# Nanobody variants against a phenylalanine-tRNA ligase domain

Target, the tRNA-binding domain of the phenylalanine-tRNA ligase beta subunit from Buchnera aphidicola subsp. Baizongia pistaciae: SKNFERVIVGEVVERLYVNTMHNIVFLRVKLSEKKMIFSISSNDIEFSRGTKIAIATQDSKLFNNRLISMLRFKEKISEGMVCSFKDLGILNIKNKIVEICSEVPVGTDIS

Starting nanobody, the binder, numbered sequentially along its chain: EVQLVESGGGVVQPGGSLRLSCVASRIDISNDNMAWYRQTPGNQRDWLATILRGGITLYADSVKGRFTVSRDNAKNTVYLQMNSLRPEDTALYYCRDVSRGYWGQGTLVTVSS

Structure prediction before any mutation:
Amino acid sequence: SKNFERVIVGEVVERLYVNTMHNIVFLRVKLSEKKMIFSISSNDIEFSRGTKIAIATQDSKLFNNRLISMLRFKEKISEGMVCSFKDLGILNIKNKIVEICSEVPVGTDIS
Amino acid sequence: EVQLVESGGGVVQPGGSLRLSCVASRIDISNDNMAWYRQTPGNQRDWLATILRGGITLYADSVKGRFTVSRDNAKNTVYLQMNSLRPEDTALYYCRDVSRGYWGQGTLVTVSS
Repeated sequence: SKNFERVIVGEVVERLYVNTMHNIVFLRVKLSEKKMIFSISSNDIEFSRGTKIAIATQDSKLFNNRLISMLRFKEKISEGMVCSFKDLGILNIKNKIVEICSEVPVGTDIS
Repeated sequence: EVQLVESGGGVVQPGGSLRLSCVASRIDISNDNMAWYRQTPGNQRDWLATILRGGITLYADSVKGRFTVSRDNAKNTVYLQMNSLRPEDTALYYCRDVSRGYWGQGTLVTVSS
């Protein structure tokens, strides 16, 4: 079977908010010309506007059959999660956010 | 029996280049995520690069910009182009079929003056 499902390329549009208590960052992420979502990521990640990332959407399967559900945090609901190397089954490396080459179109399914 | 066979290793001077090949037999790797790792004595295998079945490539920071992973599905083969080699790149290099969990036996790269 596949290592992960429903993981697509998104582009960081804006870094909205950092919650240091829970070590998370809220991002606005473009998923297509007409679709943007609110997504969460670990706070220990540095990236700029325009960075391409791997987004696990609702009902995604990640490595080891981990499922993704929506997360309500204060007044915001996350519609996706930024994937790390571990989430994509890439091991024996420091676990951090996966950056996708800028030439890859937003919305590309990388599953 | 399934085999991944790496080749192309050898001795090069710092700044040199090598191209490694990994040929698969008894399995079709065209729809598999494939990766390269390397290992020095006494250490675990370190991830270097992955090529996803759709062609998207990912690299460890230590090799980004110097190494390029690619594939030729018609030849059931994955490549690692290594440029600007440094002494610390000396290691046994392994191909891995990430989707199926197979490892090759490795090819030795030595970078020394």

All structures and binding effects here are computed rather than measured, and may be mistaken.

## S to Y at position 99

The binder's S99, in CDR3, only grazes target N3. With Y here, the variant ranks lower than the parent sequence and is dropped. No reliable pose emerges, so the cause is uncertain, but an aromatic ring may fit poorly beside the target's polar N-terminus.

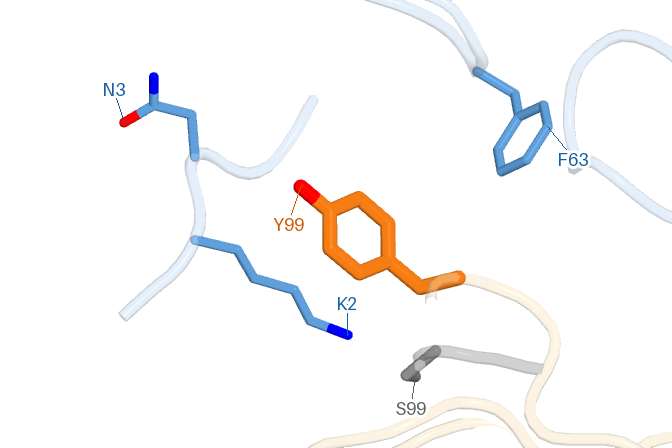
S to Y at position 99 near target K2, N3 and F63, with the old side chain gray, the new one orange and target residues blue. Throughout, dashed lines are the polar contacts of just the one model drawn; the discussion ignores those that don't recur across predictions.

## S to V at position 99

The same serine, at the edge of target N3, becomes V. This too is a poorer predicted binder, and its placement is uncertain. Since valine is small, lost polarity may matter as well as bulk.

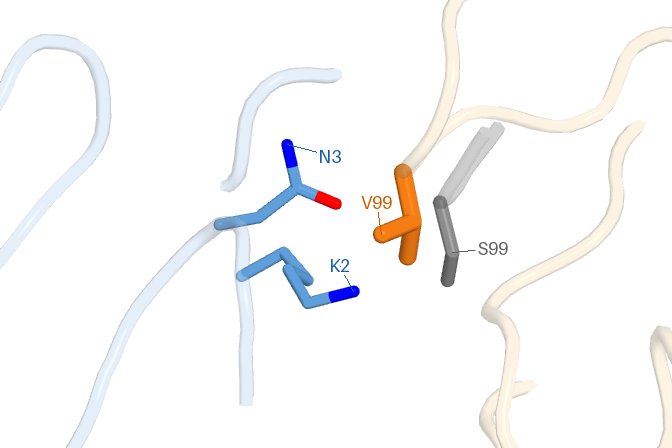
S to V at position 99, with target K2 and N3.

## L to R at position 52

In CDR2, the binder's L52 rests against target I110. The edit is predicted to destabilize the complex greatly and is discarded. Although no dependable pose is found, a charge is probably costly against this hydrophobic surface.

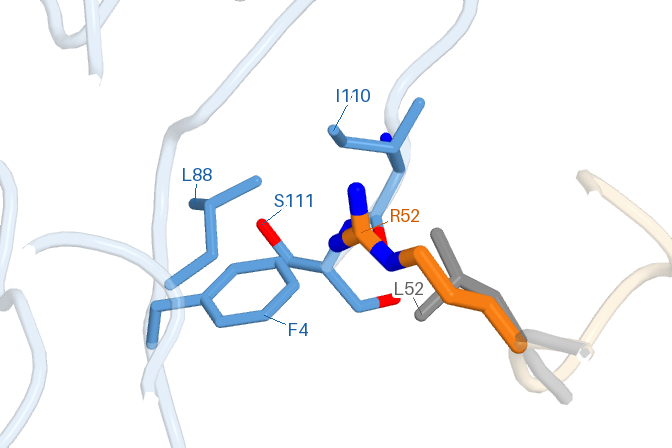
L to R at position 52, overlaid on the parent's pose, with target F4, L88, I110 and S111.

## S to F at position 99

F replaces the binder serine that skims target N3. The variant ranks lower, again without a trustworthy pose. Taken together, Y, V and F suggest that aromatic or hydrophobic side chains suit this spot poorly.

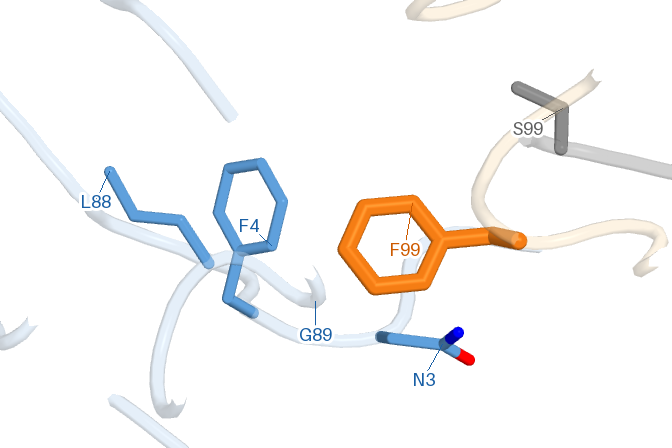
S to F at position 99, with target N3, F4, L88 and G89.

## N to D at position 33

The binder's N33, in CDR1, lightly touches target N3 and F4. D gives a better predicted binder, which becomes the parent sequence. The aspartate adds a negative charge at nearly the same size, but it only brushes F4, so the contacts do not explain the gain.

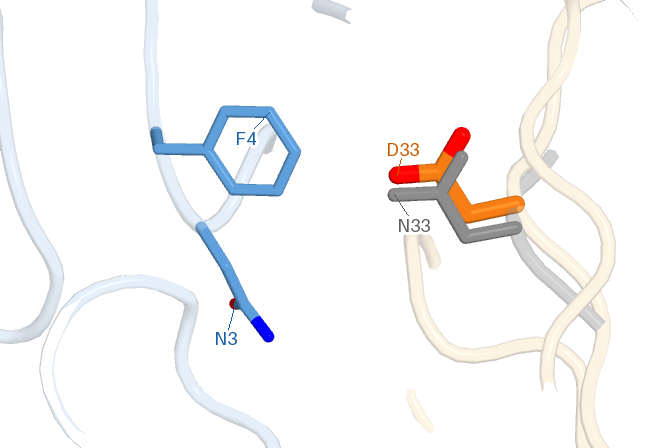
N to D at position 33, with target N3 and F4.

## R to S at position 53 and S to N at position 99

The binder's R53, in CDR2, lies against target K2 and S111 and hydrogen-bonds to the S111 backbone, but puts its positive charge near that of K2. Binder S99 now grazes target S1. Together the edits are predicted to stabilize the complex, and both are kept.

S53 makes only faint contact with K2 and S111, while N99 sits against S1 and hydrogen-bonds to its backbone. Relief of charge repulsion, the new bond or both could be responsible.

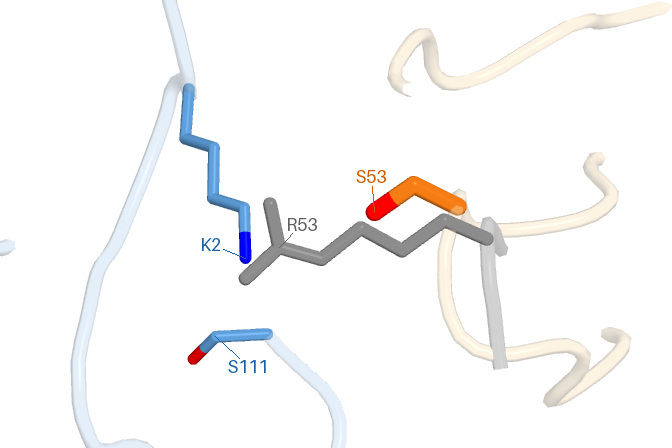
R to S at position 53, with target K2 and S111.

## L to W at position 52

Binder L52 now nestles against both F4 and I110 of the target. With W, the variant ranks lower and is set aside.

The ring keeps both partners and also reaches target L88 and I100. Elsewhere, binder D61 trades its salt bridge with target K96 for hydrogen bonds and packing with target N95. The larger side chain may shift the binder enough to outweigh the added hydrophobic contact.

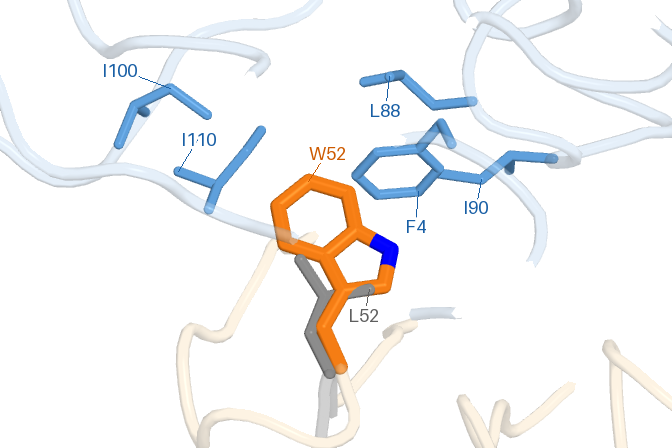
L to W at position 52, with target F4, L88, I90, I100 and I110.

## G to E at position 54

The binder's G54, in CDR2, has no consistent contact with the target. E makes a much poorer predicted binder, so glycine stays. The pose is unresolved, but a long acidic side chain might crowd the target's C-terminal residues or be repelled by its D109.

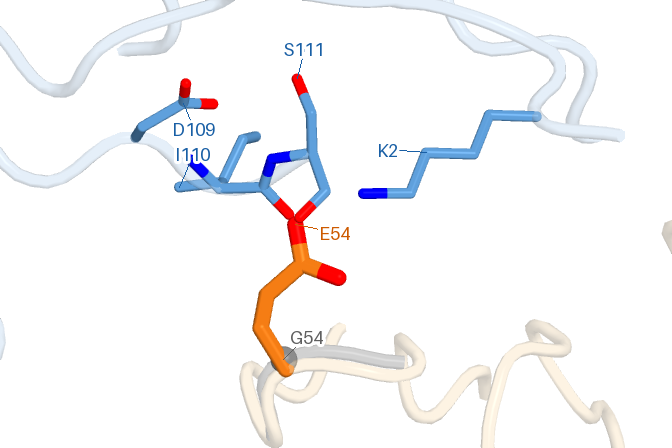
G to E at position 54, overlaid on the parent's pose, with target K2, D109, I110 and S111.

## L to K at position 52

K takes the place of the binder leucine that contacts target F4 and I110. The variant ranks far below the parent sequence. As with arginine, no convincing pose appears, consistent with a penalty for burying charge among nonpolar residues.

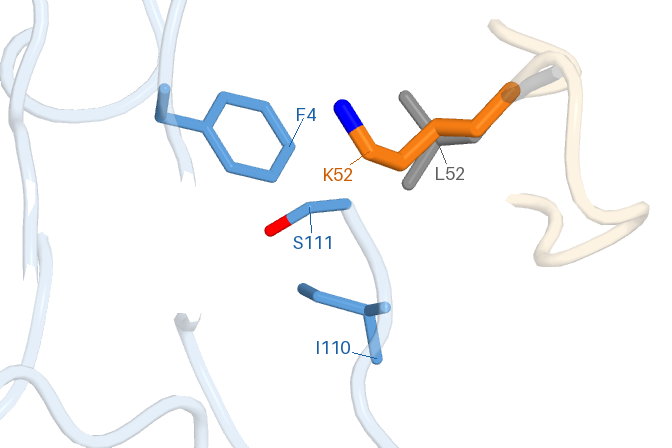
L to K at position 52, overlaid on the parent's pose, with target F4, I110 and S111.

## L to M at position 52 and S to R at position 53

Binder L52 lies against target F4 and I110, and binder S53 just reaches target K2 and S111. The pair of edits is predicted to destabilize the complex severely, and neither is kept.

M52 retains both of leucine's partners. R53 presses against K2 and S111, bringing positive charges together again. That repulsion is a plausible cause, though a cost from the more flexible methionine cannot be excluded.

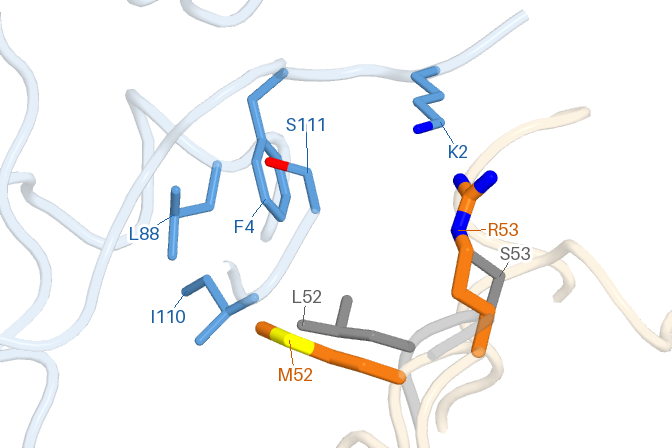
L to M at position 52 and S to R at position 53, with target K2, F4, L88, I110 and S111.

## G to A at position 54

The binder's G54, which lacks a regular target partner, becomes A. This variant ranks higher and is the new parent sequence. Its methyl group lightly touches target D109, I110 and S111. It may fill a small gap or steady the loop, without glutamate's length and charge.

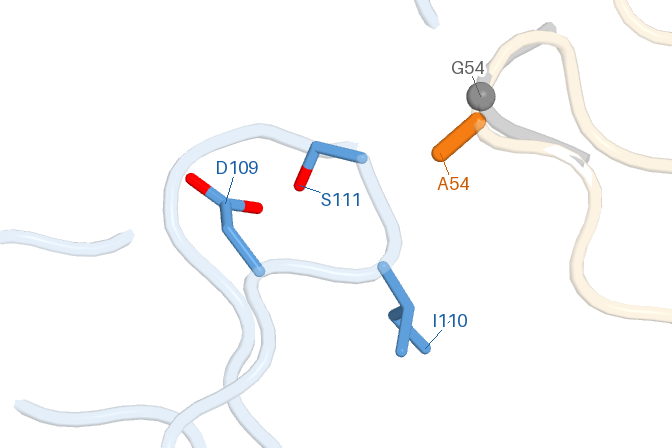
G to A at position 54, with target D109, I110 and S111.

## I to V at position 29

In CDR1, binder I29 makes no lasting target contact. V leaves the ranking essentially unchanged and is not adopted.

V29 also stays clear of the target, which probably explains the indifference. In the binder's framework, Y37 gains contact with target N92 and a hydrogen bond to the backbone of target L91, while Q44 loses its contact with N92.

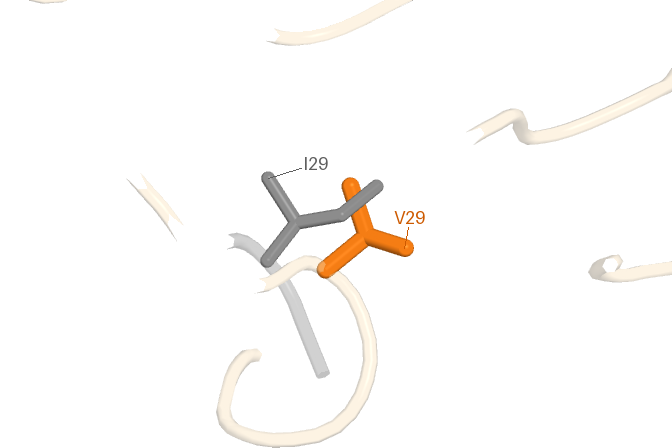
I to V at position 29, with no target residue close enough to draw.

## V to T at position 98

The binder's V98, in CDR3, makes slight contact with target N3. T yields a better predicted binder and is carried forward.

Threonine has a similar shape but offers a hydroxyl, and its new hydrogen bond to N3 likely helps. Elsewhere, binder A54 settles against target I110, and binder Y37 gains contact with target N92 as binder Q44 loses it.

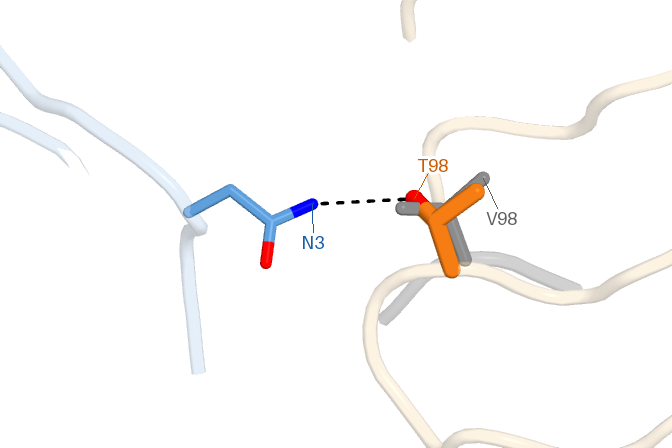
V to T at position 98, with target N3.

## I to V at position 56

Binder I56, in CDR2, leans on target V104 and I110. The variant ranks about level with the parent sequence, so isoleucine remains. V56 reaches both partners, suggesting that the extra carbon contributes little.

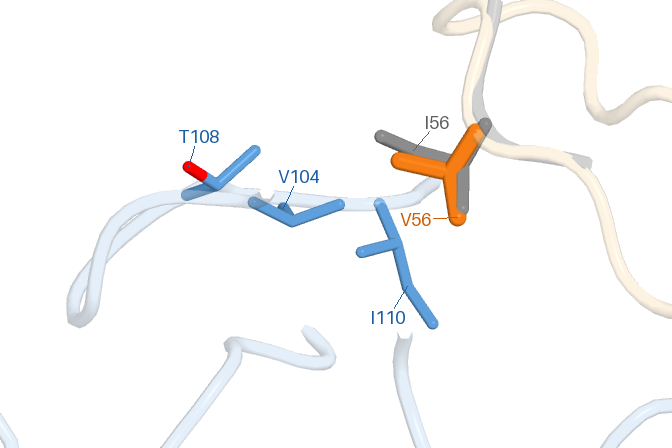
I to V at position 56, with target V104, T108 and I110.

## D to E at position 33

In the current parent sequence, binder D33 hydrogen-bonds to target N3. Lengthening it to E is predicted to destabilize the complex, and D is retained.

E33 loses that bond and only skims target N3 and F4, while binder A54 no longer rests on target I110. With the charge unchanged, side-chain reach seems to be what matters.

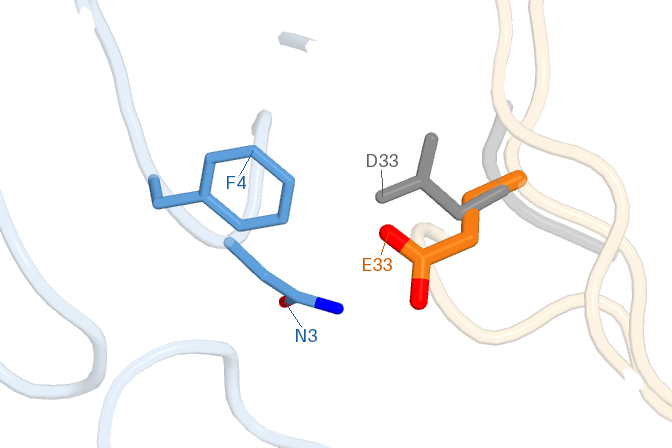
D to E at position 33, with target N3 and F4.

## L to R at position 52 with A54 and T98

This edit returns in the updated parent sequence, where binder L52 contacts target F4 and I110. Once more the variant is a far poorer predicted binder and is rejected. It has no reliable pose, and the hydrophobic patch appears no more tolerant of charge than before.

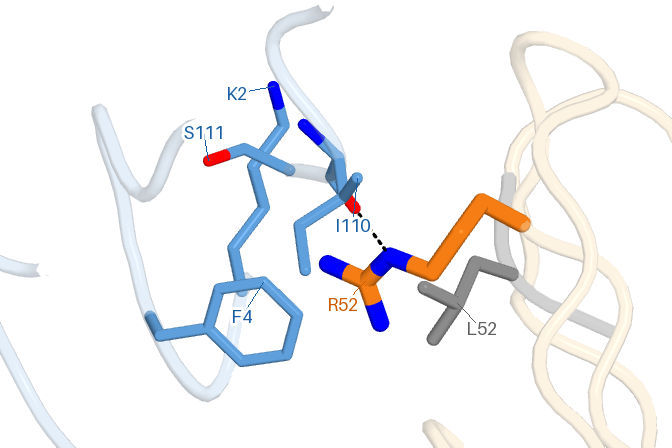
L to R at position 52, with target K2, F4, I110 and S111.

## T to G at position 98

The binder's T98 hydrogen-bonds to target N3. G makes no appreciable difference to the ranking, and threonine stays.

G98 bonds to N3 through its backbone, so the bond may matter more than the group supplying it. Binder Y37 also gains a hydrogen bond to the backbone of target L91, and binder Q44 regains contact with target N92.

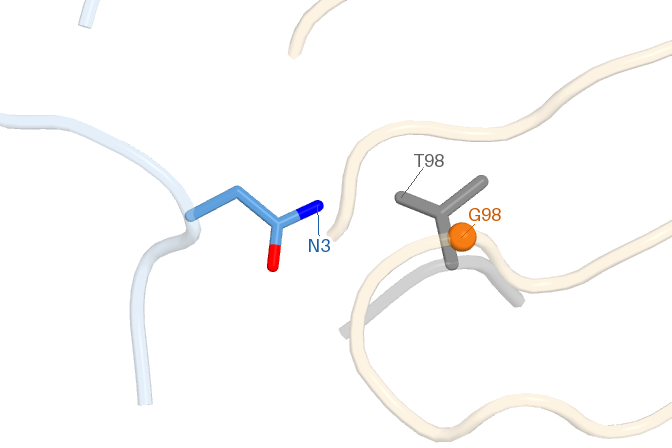
T to G at position 98, with target N3.

## The best design and what the target favors

Best sequence: EVQLVESGGGVVQPGGSLRLSCVASRIDISNDDMAWYRQTPGNQRDWLATILSAGITLYADSVKGRFTVSRDNAKNTVYLQMNSLRPEDTALYYCRDTNRGYWGQGTLVTVSS

It carries D33, S53, A54, T98 and N99, ranks far above the starting nanobody and has a confidently modelled interface.

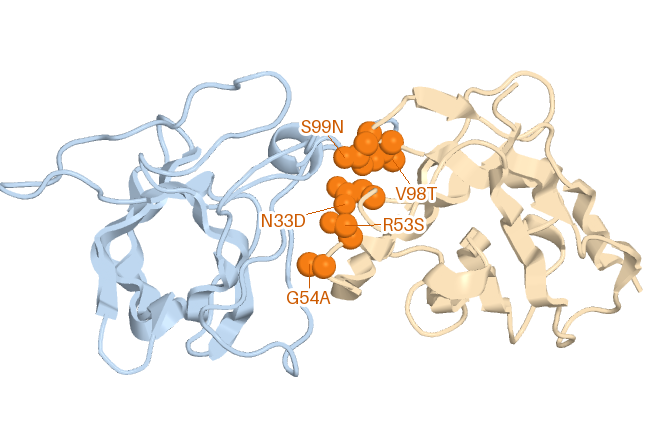
The final complex, with the target pale blue, the binder pale orange and side chains that differ from the start as orange spheres.

The predictions favor a hydrophobic CDR2 face: binder L52 against target F4 and I110, a small A54 against I110, and I or V at 56 against target V104 and I110. At 52, R and K are strongly disfavored and W also ranks lower. At 54, avoid E.

The target's N-terminus appears to want compact hydrogen-bonding partners. Binder D33, preferred over N or E, bonds to target N3, as does T98, for which G serves about equally. Binder N99 bonds to the backbone of target S1, and S53 avoids placing a positive charge beside target K2, though these two are favored only as a pair. Avoid Y, V and F at 99, and probably R at 53.

The unedited framework supplies the rest of the modelled interface. Binder W47 covers target F85, I90 and I93, and binder L58 meets target V98. Target N92 rests against binder Y37 and forms backbone hydrogen bonds with binder R45 and W47, while binder D61 makes a salt bridge with target K96. No variant tests these binder positions directly, but the predicted structure favors keeping their hydrophobic packing and that acidic side chain.